# Substitutions in a minibinder against a MerR family regulator

A tyrosine on one of the target's helices lies at the center of this site, with an isoleucine and a phenylalanine nearby and positively charged side chains around them. The target is a MerR family transcriptional regulator from Rhodobacterales, possibly a single domain of it.

Target sequence: MMIGEFARAAGLSIYTVRFYEKIGLIPAPPRDAGGRRVYSDDSLGWIRFLKQLNATGMKQADRVRYAALRLQGEATYTERRKMLEAHYDKIRADLTALQKTSDLMQSKISLYQRLEAELAASEKDNNND

Starting binder, 63 residues: SKEALKEAIGNIEFRLESLKEFIKEAEAKDPDDEQAQEELRFYRRVQPIFREILRILKEALAQ

Computed backbone of the complex, before any changes:
Amino acid sequence: MMIGEFARAAGLSIYTVRFYEKIGLIPAPPRDAGGRRVYSDDSLGWIRFLKQLNATGMKQADRVRYAALRLQGEATYTERRKMLEAHYDKIRADLTALQKTSDLMQSKISLYQRLEAELAASEKDNNND
Amino acid sequence: SKEALKEAIGNIEFRLESLKEFIKEAEAKDPDDEQAQEELRFYRRVQPIFREILRILKEALAQ
């Protein structure tokens, strides 16, 4: 598929696709007879994975390094696994911190729900008296 | 922080230089190359946006 269709399917801008190639996040795609870039469906799976790494805070330099290791094939499986383990540990720490904030928010919401009910009951009693 | 602003400015400058490179490449293609023309239309739309972001960040750093 051409860059326009590929970018739409990947959920990226045309610029972002070209920028990913420039910095080594994706390999240079094959060219057709007219020298135009031709992207495969297989590249969509790779882009989805890169988007998850980015969304969970892996730095660009680390994402580029991971992409370069992937191009080397099975020889780099152990190093790629270790990079993902380090990122997984970071994600777990962030999840724990977010869970604590979520618990606090639930407690505050419950408090205000009780206060609102108490206020409504007080106002109803005053009106009936 | 001032350090975070300098890093953001550098990142936008690198992206803007990359965008200029992509525009030059697309402009060098045959005018009938519809893929190059689609790319060029997109790059020209986003270029002023990147320039505006850079201007805002530089103003923030100057304060």
């Amino acid at each position: 598929m051409m860059i326009g269709e590929f970018a739409r399917a990947a959920g990226l801008s045309i610029y972002t696709v070209r920028f990913y190639e420039k910095i080594g996040l994706i390999p240079a795609p094959p060219r057709d007879a007219g020298g135009r870039r031709v992207y495969s469906d297989d590249s969509l799976g790779w882009i989805r994975f890169l988007k998850q790494l980015n969304a969970t805070g892996m730095k660009q330099a680390d994402r580029v390094r991971y992409a370069a290791l992937r191009l080397q094939g099975e020889a780099t499986y152990t190093e790629r696994r270790k990079m993902l383990e380090a990122h997984y540990d970071k994600i777990r720490a962030d999840l724990t911190a977010l869970q604590k904030t979520s618990d606090l928010m639930q407690s505050k919401i419950s408090l205000y729900q009780r206060l609102e009910a108490e206020l409504a009951a007080s106002e109803k009693d005053n009106n009936n008296d | 922080s001032k350090e975070a602003l300098k890093e953001a400015i550098g990142n936008i400058e690198f992206r803007l230089e990359s965008l200029k490179e992509f525009i030059k490449e697309a402009e060098a293609k045959d005018p009938d190359d519809e893929q190059a023309q689609e790319e060029l239309r997109f790059y020209r739309r986003v270029q002023p946006i990147f320039r505006e972001i850079l201007r805002i960040l530089k103003e923030a750093l100057a304060q």

The binder presents two helices to that tyrosine, target Y15. Helix 1 also covers target F19 and K22, helix 2 runs past target I3 and I14, and both reach target R18. Every structure and every effect on binding described here is computed rather than measured. Each trial makes substitutions in the baseline, the best binder so far, and is compared with it.

Trial 1. Q35->S/E39->V/F42->Y, on helix 2, is predicted to impair binding severely. In the starting binder, Q35 lies against target M2, I3 and R36, E39 forms a salt bridge with target R18, and F42 covers target S13, I14 and Y15. The variant cannot be placed reliably. Lost packing and charge pairing are plausible causes, and the starting design remains the baseline.

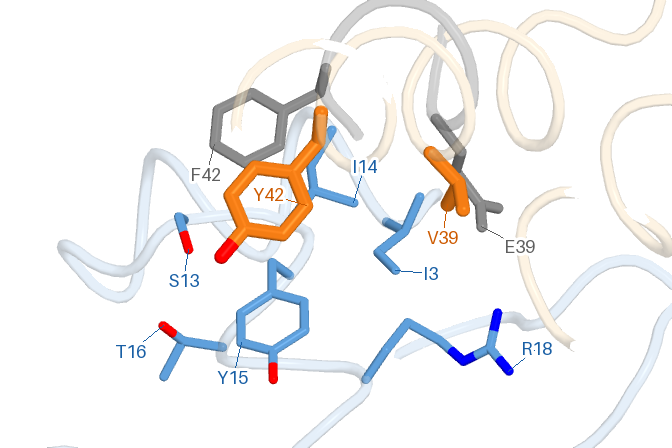
F42->Y/E39->V overlaid on the baseline pose near target I3, Y15 and R18, with old side chains gray, new ones orange and target residues blue. These views use one predicted model apiece and draw its polar contacts as dashes; the description keeps to bonds found in a majority of the models.

Trial 2. F42->D is expected to help greatly. Where the ring only packed, the aspartate hydrogen-bonds to the backbone of target I14 and Y15 while still touching I14. These residues begin a helix, where free backbone NH groups suit a carboxylate, which probably explains the gain. The pose also shifts: binder Y43 gains a hydrogen bond to target R18, and binder V46 meets target Y15. This becomes the baseline.

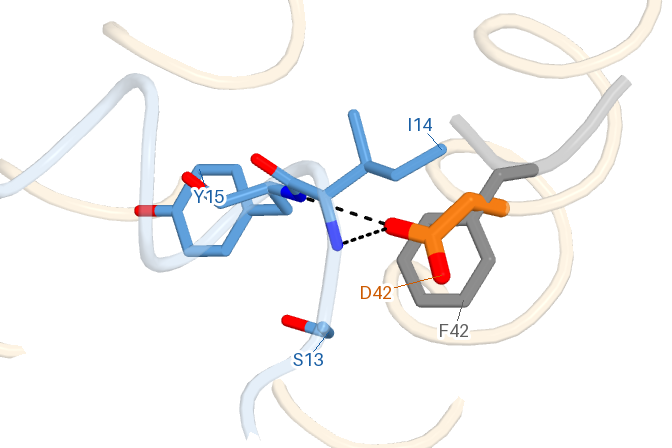
F42->D beside target S13, I14 and Y15.

Trial 3. R15->M/L19->A/F50->L is predicted to improve binding. On helix 1, M15 keeps the arginine's backbone hydrogen bond to target Y15 and its contact with target F19, and adds packing against the tyrosine. Binder A19 still touches that tyrosine, while L50 on helix 2 only grazes it. Binder Y43 gains packing against target R18. Less bulk around the tyrosine may let the helices settle, although the individual contributions are unresolved. All three substitutions are carried forward.

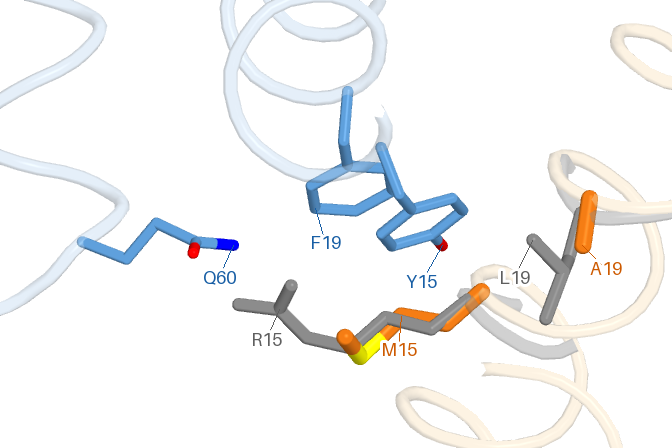
R15->M/L19->A beside target Y15 and F19.

Trial 4. Q35->I/E38->L/R45->Y is expected to hurt badly. Along helix 2 of the baseline, Q35 contacts target I3 and R36, E38 pairs with target R8 and touches target I14, and R45 scarcely reaches target S13. No dependable pose emerges, perhaps because the more hydrophobic surface sacrifices the salt bridge.

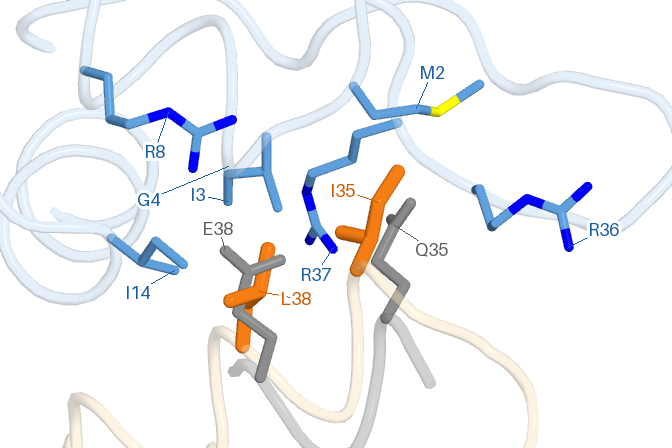
Q35->I/E38->L overlaid on the baseline pose near target I3, R8, I14 and R36.

Trial 5. I12->Q/I53->T/I56->E leaves predicted binding about the same. None of these helical positions holds a steady target contact before or after. Small packing gains at binder D42 and L50 accompany losses at binder M15 and F22, and the baseline stands.

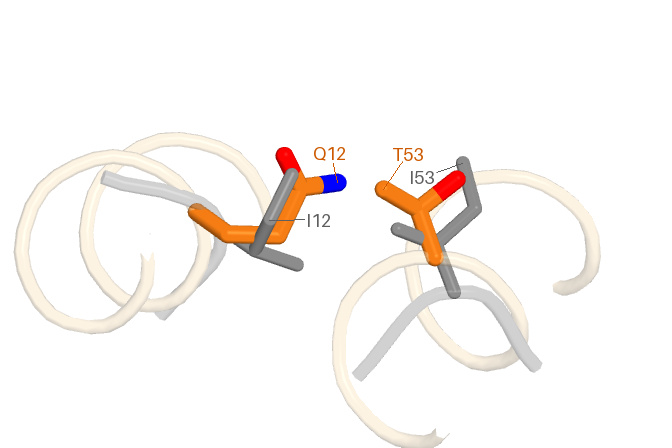
I12->Q/I53->T, with no target residue close enough to draw.

Trial 6. With K6->R/I12->Q/D32->S, little change is expected. The two helix 1 positions and the loop position make no lasting contact with the target in either form. Binder L50 gains packing against target Y15 as binder M15 loses it. The substitutions are not kept.

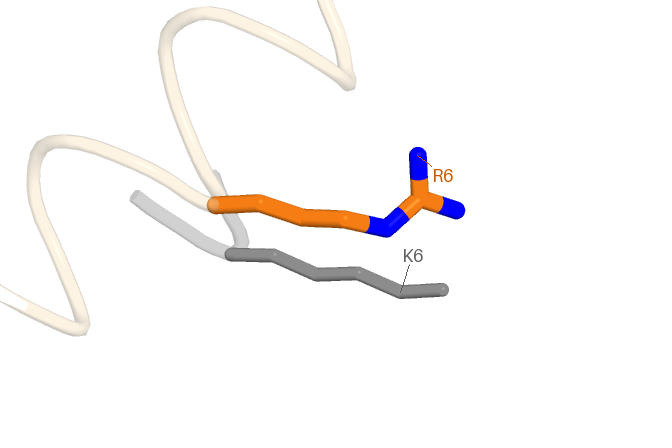
K6->R, with no target residue nearby.

Trial 7. K24->A is predicted to be neutral. Although this helix 1 position adjoins interface residues, neither lysine nor alanine steadily engages the target, and the baseline keeps its lysine.

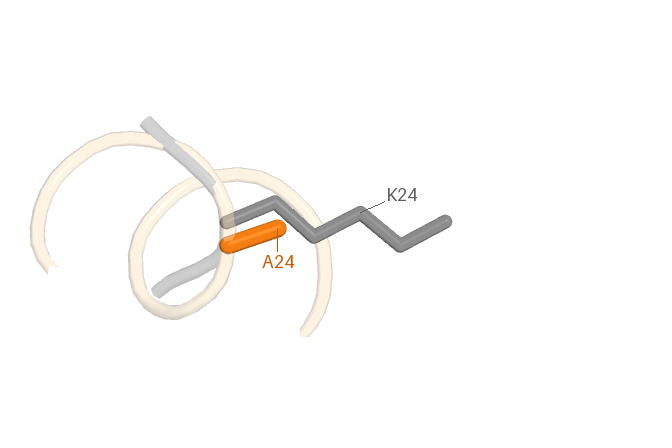
K24->A, with no target residue in view.

Trial 8. F14->M/E21->W/F22->V is predicted to impair binding sharply. On helix 1, F14 rests against target F19 and K22, E21 forms a salt bridge with that lysine, and F22 nestles among target Y15, R18, F19 and K22. Removing two rings and a charge plausibly dismantles this patch, but the variant has no trustworthy pose to confirm it.

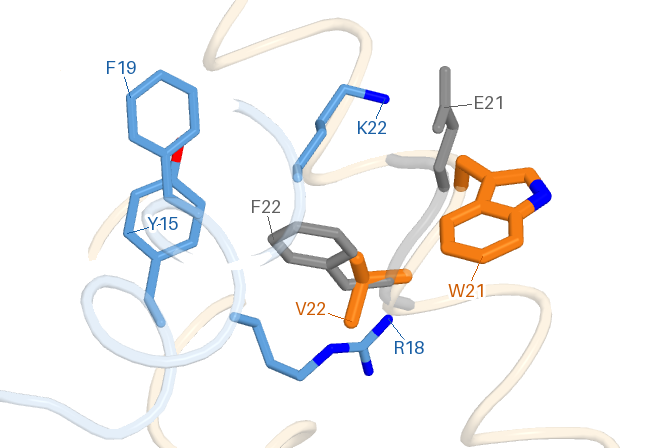
F22->V/E21->W overlaid on the baseline pose near target Y15, R18, F19 and K22.

Trial 9. E25->R alone is expected to hurt greatly. The helix 1 glutamate forms a salt bridge with target R18, and with arginine in its place the binder finds no convincing pose. The likely reason is that attraction has turned into repulsion.

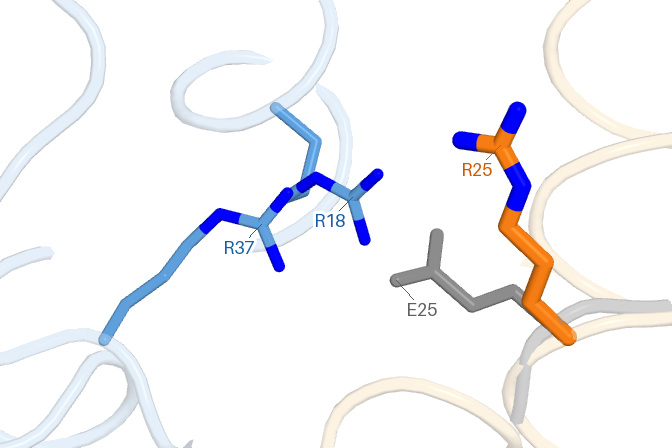
E25->R overlaid on the baseline pose near target R18 and R37.

Trial 10. For E25->V/E39->A/R45->W, the prediction is severely impaired binding. Valine cannot reproduce the salt bridge from binder E25 to target R18, and alanine offers less surface to target I3 and I14, where binder E39 packs in the baseline. Binder R45 has little contact to lose. With the new pose uncertain, these explanations remain inferences.

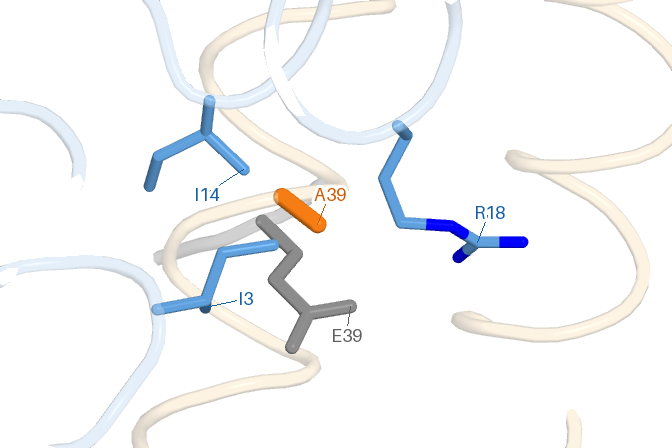
E39->A overlaid on the baseline pose near target I3, I14 and R18.

Trial 11. M15->R/A19->L/I53->T is expected to make little difference. Both restored helix 1 residues contact target Y15, though the arginine lacks the methionine's packing there, and binder T53 has no steady partner. Binder D42 and L50 gain packing while Y43 loses some. This tolerance hints that F50->L matters in trial 3, but that substitution is not tested alone. The baseline is unchanged.

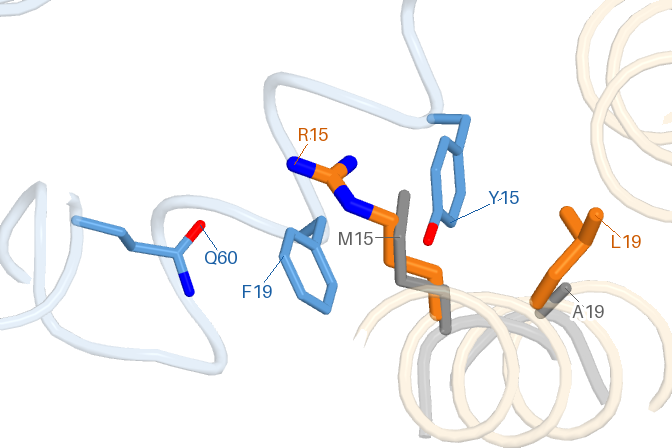
M15->R/A19->L beside target Y15 and F19.

Trial 12. A19->M/F22->Y/E39->S is predicted to impair binding heavily, and the variant's placement is unreliable. It adds bulk beside target Y15, puts a hydroxyl on the ring lying among target Y15, R18, F19 and K22, and shortens the side chain facing target I3 and I14. Either crowding or lost packing could be responsible.

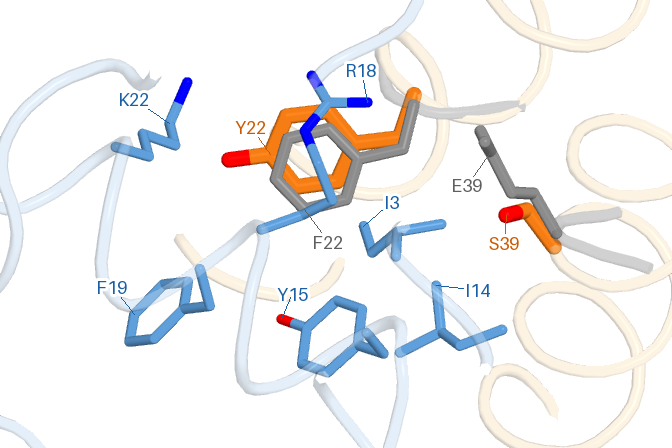
F22->Y/E39->S overlaid on the baseline pose near target I3, I14, Y15 and F19.

Trial 13. A19->V/E21->D/E25->R is expected to hurt severely, with no clear pose resulting. The charge reversal opposite target R18 is damaging by itself in trial 9 and may suffice here. Little can therefore be learned about valine beside target Y15 or the shorter acid facing target K22.

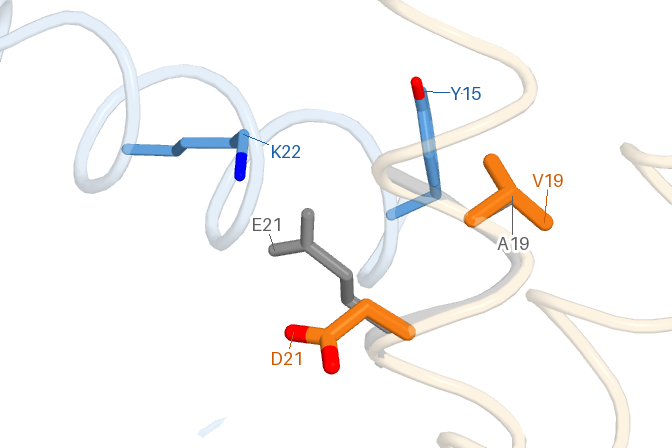
A19->V/E21->D overlaid on the baseline pose near target Y15 and K22.

Trial 14. I53->T has essentially no predicted effect. Neither side chain at this helix 2 position maintains contact with the target, in agreement with trials 5 and 11. The isoleucine stays.

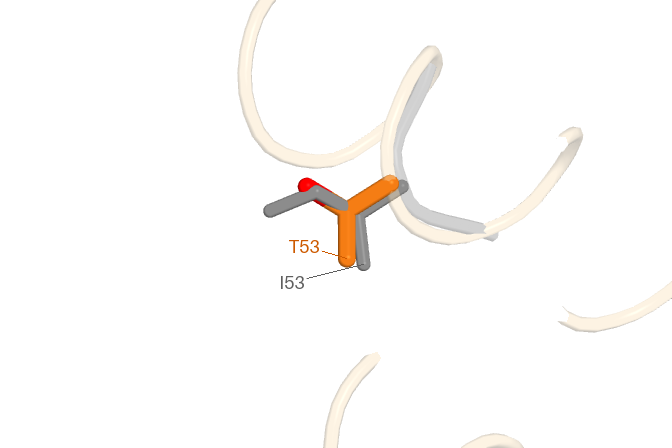
I53->T, with no target residue nearby.

Trial 15. D32->S is expected neither to help nor to hurt. The loop aspartate has no regular partner on the target, nor does the serine, and the baseline is retained.

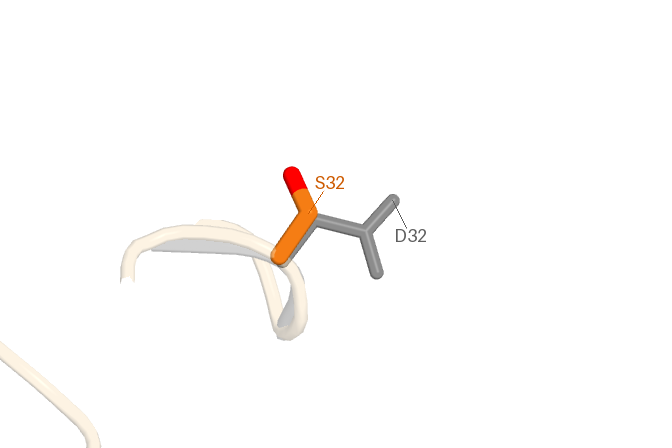
D32->S, with no target residue in view.

Trial 16. E25->H/D42->E/V46->D is predicted to impair binding greatly. Three baseline contacts are at stake: the salt bridge to target R18, the hydrogen bonds to the backbone of target I14 and Y15, and the valine's packing against that tyrosine. No reliable pose shows what replaces them. Glutamate may be too long for the backbone site, and aspartate may suit the nonpolar contact poorly.

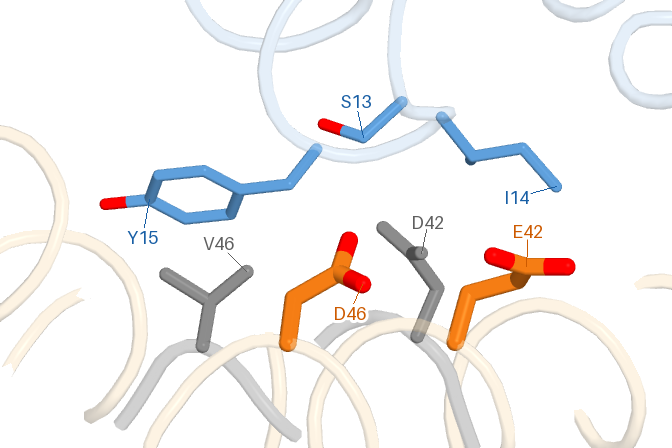
D42->E/V46->D with target S13, I14 and Y15.

Trial 17. M15->Q/F22->M/D42->E is expected to hurt badly. It makes the side chain over target Y15 and F19 more polar, removes the helix 1 ring that also reaches target R18 and K22, and lengthens the acid that meets the target backbone. The pose is again doubtful, and any of the three could contribute.

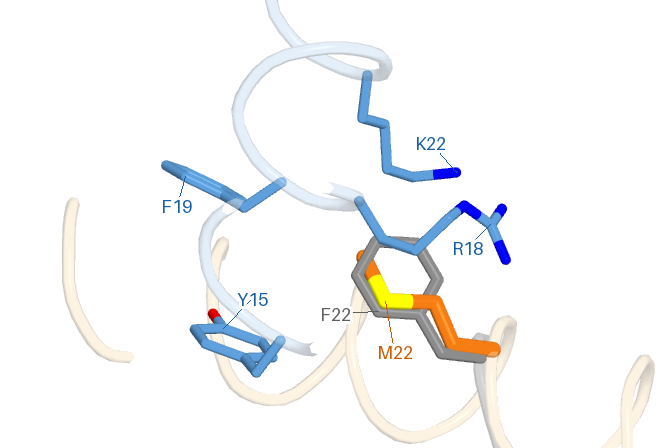
F22->M with target Y15, R18, F19 and K22.

Trial 18. With F14->M/F22->Y/E39->R, binding is predicted to be much impaired. Both phenylalanines against target F19 and K22 are altered, and the residue over target I3 and I14 becomes positive. Disturbed packing or repulsion from nearby target R18 might explain why no credible pose is found.

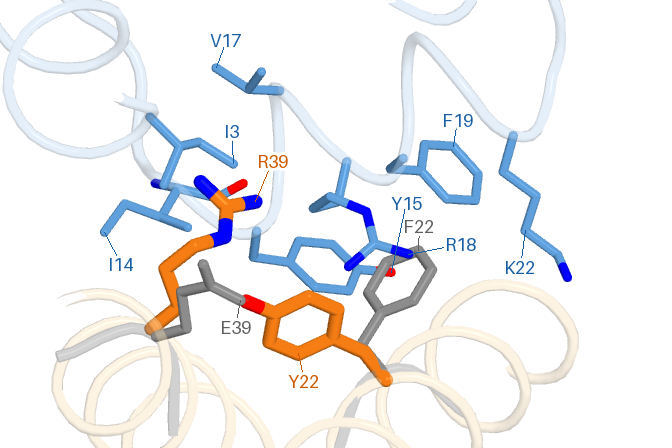
F22->Y/E39->R overlaid on the baseline pose near target I14, Y15, R18 and F19.

The best design overall comes from trial 3. It carries R15->M/L19->A/F42->D/F50->L, has a confidently modelled interface, and is predicted to bind far better than the start.

Final sequence: SKEALKEAIGNIEFMLESAKEFIKEAEAKDPDDEQAQEELRDYRRVQPILREILRILKEALAQ

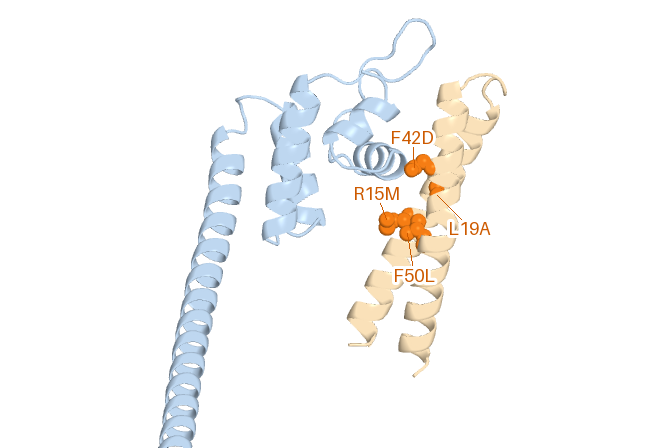
The final complex, with the target pale blue, the binder pale orange and side chains that differ from the start as orange spheres.

Against this target, the predictions favor an aspartate at binder position 42, facing the backbone of target I14 and Y15, and a glutamate at binder position 25, paired with target R18. Single substitutions support both choices.

The remaining preferences rest on contacts and combined substitutions. Binder F14 and F22 supply aromatic packing around target F19 and K22, while binder E21 and E38 offer acids to target K22 and R8, respectively. The long polar side chains of binder Q35 and E39 cover target I3. Binder Y43 and V46 bring a ring and a small nonpolar group to target Y15, with Y43 also hydrogen-bonding to target R18. Binder positions 15 and 19 accept either methionine with alanine or arginine with leucine, and changes away from the interface matter little.

The predictions argue against a positive charge opposite target R18, a bulky ring at binder position 42, and combined changes that strip away the interface's acids or disturb its aromatic core.